The target is CheW from Salipiger, an adaptor protein that couples bacterial chemoreceptors to the kinase CheA.

Target sequence: MTTDSARMHDTRPHLMFEVADNVVAVSINHVKDVLFEARVTKVPLASKEVYGVLNLRGRIVTAISSRAILKMAPRDPGDDFTAIVVEYHGEDYAVIVDKVIETVDLPDIEREETPRTMDPHWRRMLSGIYKIEDRLLPILDLDQMFSFLDDGIIQVS

Starting minibinder, 66 residues: MEREYERRGFKFIISYDPDTGEAVLDVRDKNNKELMLAHFDFDPDDDLDDTDQRIVDLILRLMGNV

The site combines a target loop carrying T41, V43, P44 and L45 with nearby V50 and the strand residues V53, L54, N55, I60 and T62. The binder meets this largely nonpolar surface mainly with its fourth strand and its helix. All structures here are computed, and every statement about binding rests on a prediction rather than a measurement. Each variant is compared with its parent, the best design so far.

## A38F

Predicted binding is much stronger. On the binder's fourth strand, alanine reaches only target T41, whereas phenylalanine also contacts V53, L54, N55 and I60. The ring probably fills space that a methyl group leaves empty between the target's loop and strands. A38F is carried forward.

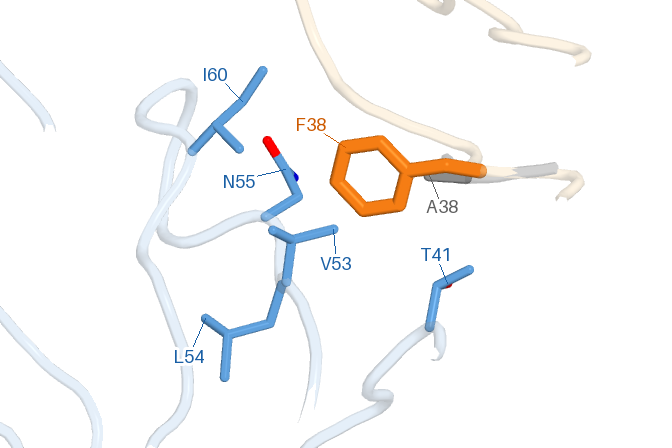
A38F, with the old side chain in gray, the new one in orange, and target T41, V53, L54, N55 and I60 in blue. In every panel, a dashed line is a polar contact in that particular model; some don't hold up in repeat predictions, and the text doesn't count them.

## V56I + N65L

This pair gives stronger predicted binding. Neither helix position 56 nor loop position 65 holds a steady target contact before or after. Elsewhere, binder M63 gains target L45, while binder L58 and V66 lose target I60 and L45, respectively. These shifts do not explain the gain, and neither mutation can be credited alone. Both join the parent.

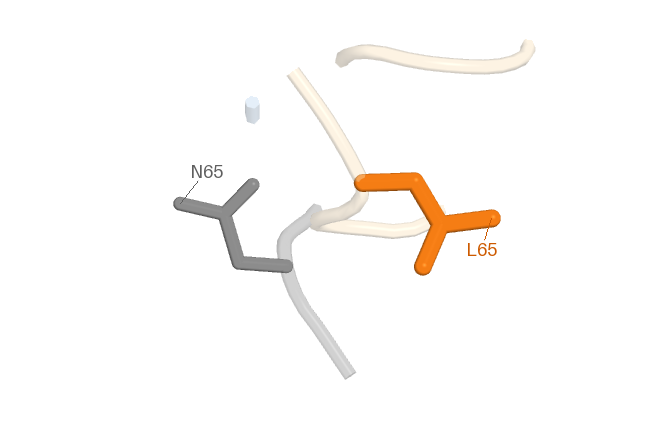
N65L, with no target residue near enough to draw.

## L62Y

Tyrosine at this helix position makes predicted binding much weaker. Leucine rests against target V43, V50 and T62; tyrosine loses V43 and adds a hydrogen bond to T62. That bond apparently cannot compensate for a poorer nonpolar fit, and the parent keeps L62.

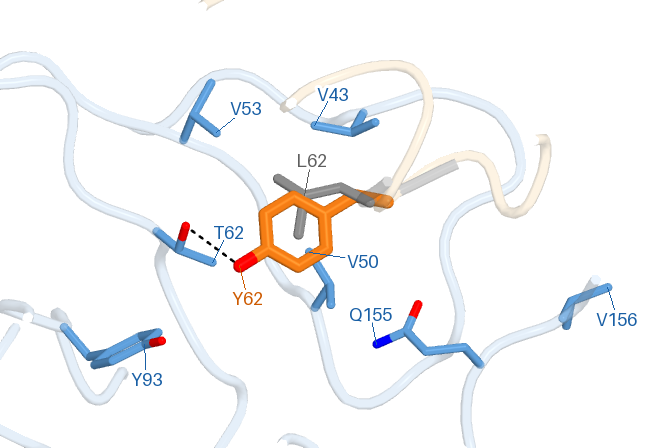
L62Y among target residues including V43, V50, V53 and T62.

## R61T

Predicted binding is essentially unchanged. The helix arginine has no lasting target contact in the parent, while threonine touches Q155 near the target's C-terminus. This peripheral contact seems to add little, and the mutation is not kept.

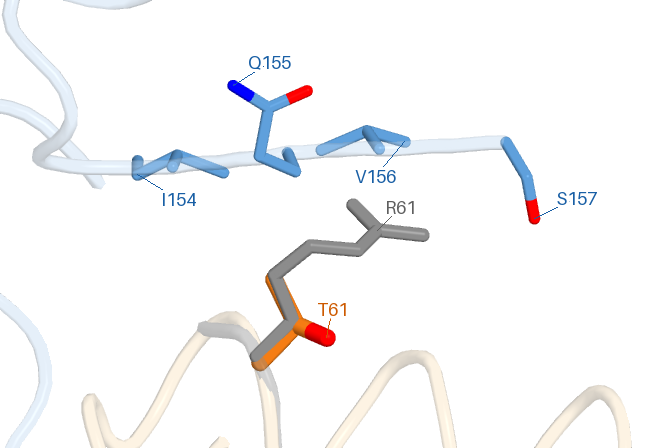
R61T beside target I154, Q155, V156 and S157.

## F38A + L62A

With both alanines, predicted binding is much weaker. Binder position 38 retains only target T41, position 62 retains only V43, and the binder shifts on the target. Lost hydrophobic packing is the likely cause, though this variant cannot divide the cost between the two positions. The parent stands.

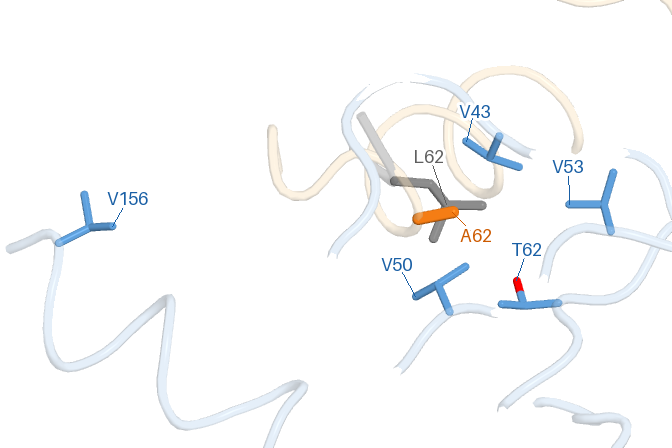
L62A with target V43, V50, V53, T62 and V156.

## L58F

The variant is about level with the parent in predicted binding. On the helix, leucine only grazes target I60 and T62, whereas phenylalanine settles against V53 and I60. However, binder F40 loses its contact with target N55, and binder D41 loses its backbone hydrogen bond to that residue. Gains and losses may cancel; L58 stays.

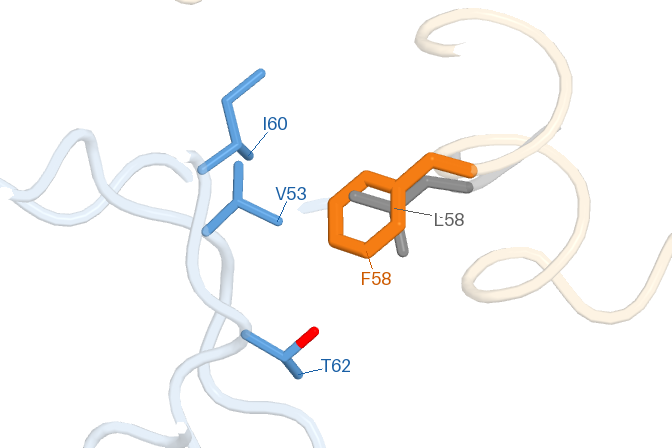
L58F next to target V53, I60 and T62.

## M36F + F38L

Much weaker predicted binding follows these two strand mutations. Phenylalanine at 36 keeps target V43 and P44 but loses T41, while leucine at 38 gives up L54, N55 and I60. Both remain hydrophobic, which suggests that shape and reach matter, although their effects are not separated. Neither is kept.

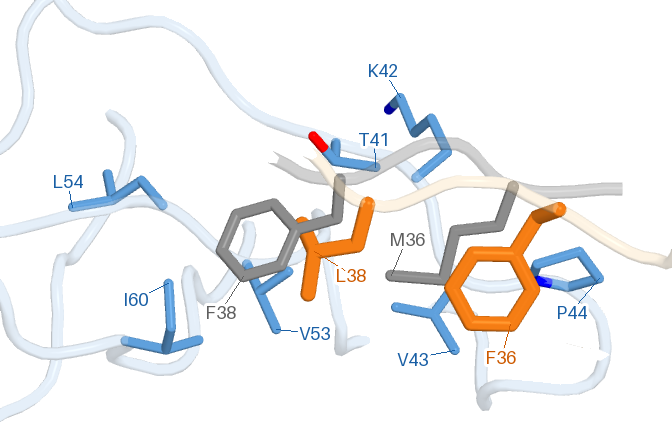
M36F + F38L with target T41 through P44, V53, L54 and I60.

## M36Q

Predicted binding becomes much weaker. Glutamine keeps target T41 and P44 and forms a hydrogen bond to the K42 backbone, but loses methionine's contact with V43. Binder F38 picks up V43 while letting go of L54, N55 and I60. The polar amide may therefore disturb both its own packing and that of the nearby ring. M36 remains.

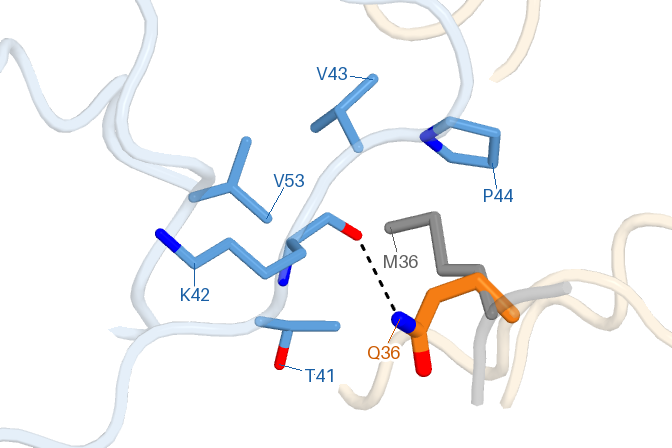
M36Q against target T41, K42, V43, P44 and V53.

## L37F + L62K

Together these mutations leave predicted binding much weaker. Strand position 37 only brushes target T41 with either side chain. Lysine at 62 gains a hydrogen bond to target T62 but loses V50, and binder D41 loses its backbone bond to target N55. A charge among nonpolar residues is a plausible cause, though it is not tested alone. Both mutations are dropped.

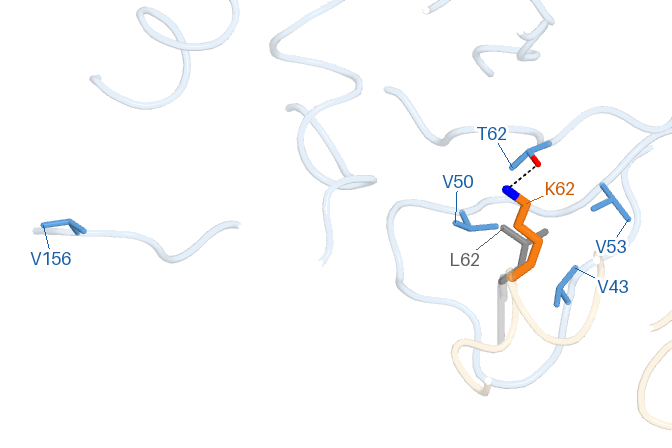
L62K near target V43, V50, V53, T62 and V156.

## F38A

Restoring the starting alanine gives much weaker predicted binding. Position 38 again reaches only target T41, and binder F40 and I55 both lose target I60. This single mutation isolates the value of the ring, which appears to support its neighbors' packing as well as its own. The parent retains F38.

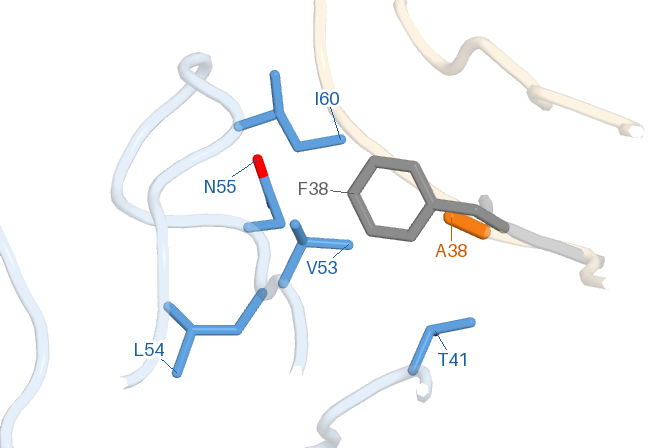
F38A facing target T41, V53, L54, N55 and I60.

## H39F

There is little change in predicted binding. Histidine and phenylalanine alike make only glancing contact with target R39 and N55. Side chains alternate sides along a strand, so this one probably points away from the surface that binder F38 occupies. H39 stays.

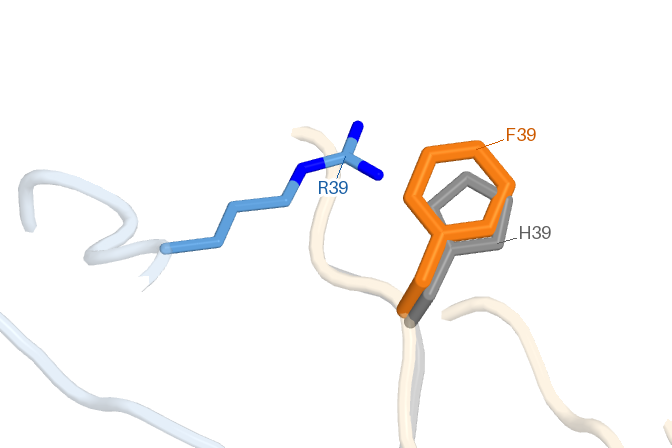
H39F alongside target R39.

## F10H + L62M

For this pair, predicted binding is much weaker. On the binder's second strand, F10 lies against target L45, which histidine scarcely reaches. Methionine at 62 keeps leucine's partners and adds target G52 and V53. The cost could come from uncovering L45, from methionine's greater flexibility, or from both. Neither mutation advances.

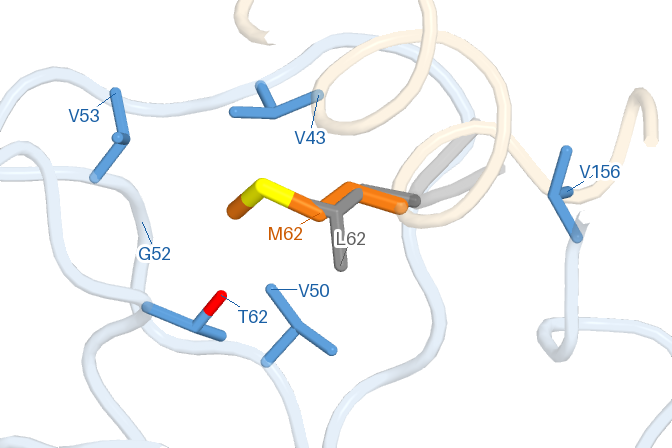
L62M with target V43, V50, G52, V53, T62 and V156.

## V66I

Predicted binding stays about the same. The binder's C-terminal residue has no persistent target contact as valine or isoleucine, so the extra carbon probably has little to rest against. The parent is unchanged.

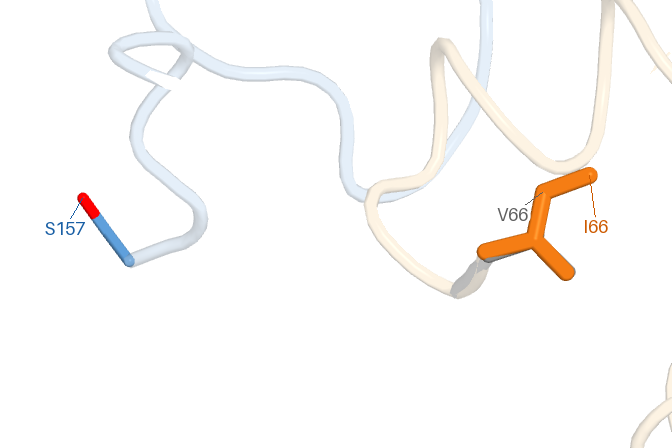
V66I near target S157.

## L35Y + R61H

The result is much weaker predicted binding. Tyrosine at strand position 35 contacts target P44, as leucine does, and histidine at 61 gains target I154 and Q155, where arginine has no steady partner. The contacts do not account for the decline or show which mutation causes it. Both are set aside.

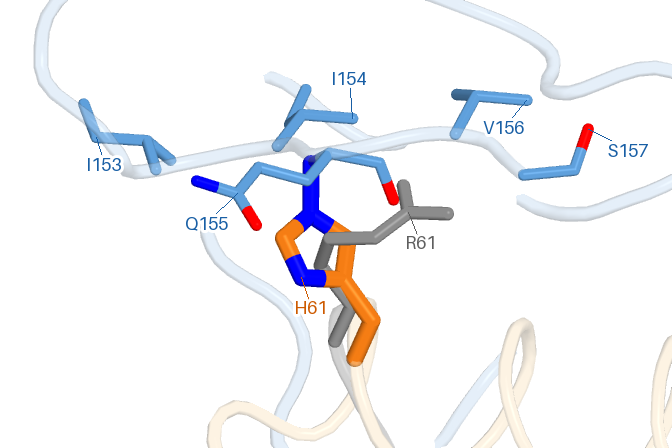
R61H beside target I153 through S157.

## M63L

Although the mutation is conservative, predicted binding is much weaker. Methionine reaches from the helix to target P44 and L45; leucine trades P44 for V43. Binder L35 also loses P44, and binder I59 loses V43. The branched side chain may crowd its neighbors where the slender methionine fits, and M63 is retained.

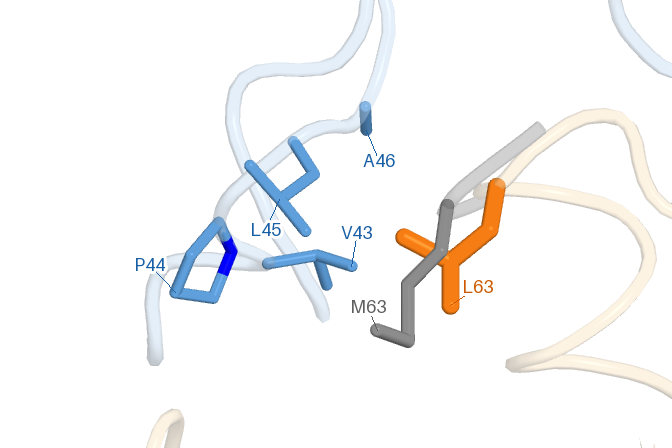
M63L against target V43, P44, L45 and A46.

## L37I

This exchange makes no appreciable difference to predicted binding. Either side chain merely skims target T41, consistent with a strand position outside the main packing surface. The parent keeps L37.

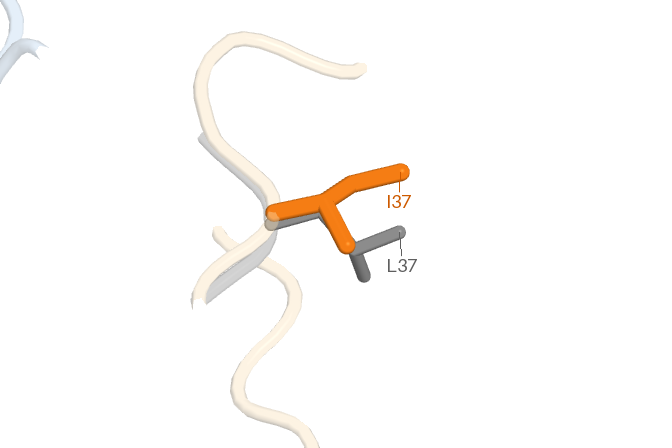
L37I, with no target residue close enough to show.

## The resulting design

The best design carries A38F + V56I + N65L. Its predicted binding is much stronger than that of the start, and its interface is modelled with confidence.

Final sequence: MEREYERRGFKFIISYDPDTGEAVLDVRDKNNKELMLFHFDFDPDDDLDDTDQRIIDLILRLMGLV

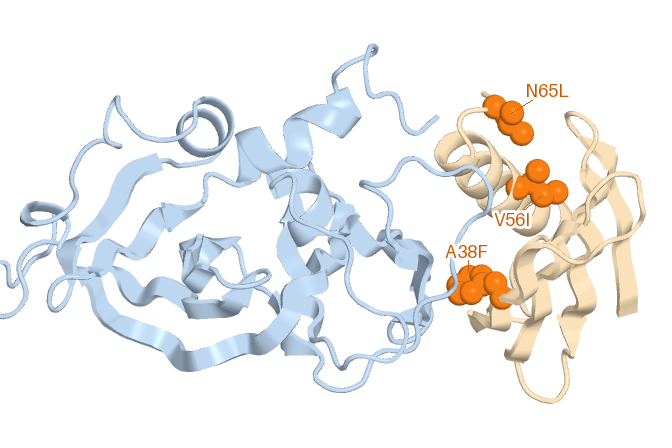
The final complex, with the target in pale blue, the binder in pale orange, and A38F + V56I + N65L as orange spheres.

## What CheW wants from a binder

The predictions favor a closely fitted hydrophobic face built from a strand and a helix. Its clearest anchor is binder F38, whose aromatic ring spans target T41, V53, L54, N55 and I60. They also favor flexible, unbranched methionines at binder positions 36 and 63 against the target's T41 to L45 loop, and leucine at 62 against target V43, V50 and T62.

Around this core, binder F10 and L35 cover target L45 and P44, binder F40 and I55 meet target I60, binder I59 meets target V43, and binder D41 hydrogen-bonds to target N55. Their individual contributions are untested. Binder I56 and L65 are favored as a pair despite lacking steady target contacts, while the single mutations tried at 37, 39, 58, 61 and 66 change little.

The predictions argue against shrinking F38, replacing M63 with branched leucine, or trading nonpolar packing at 36 or 62 for a polar group, even one that makes a new hydrogen bond.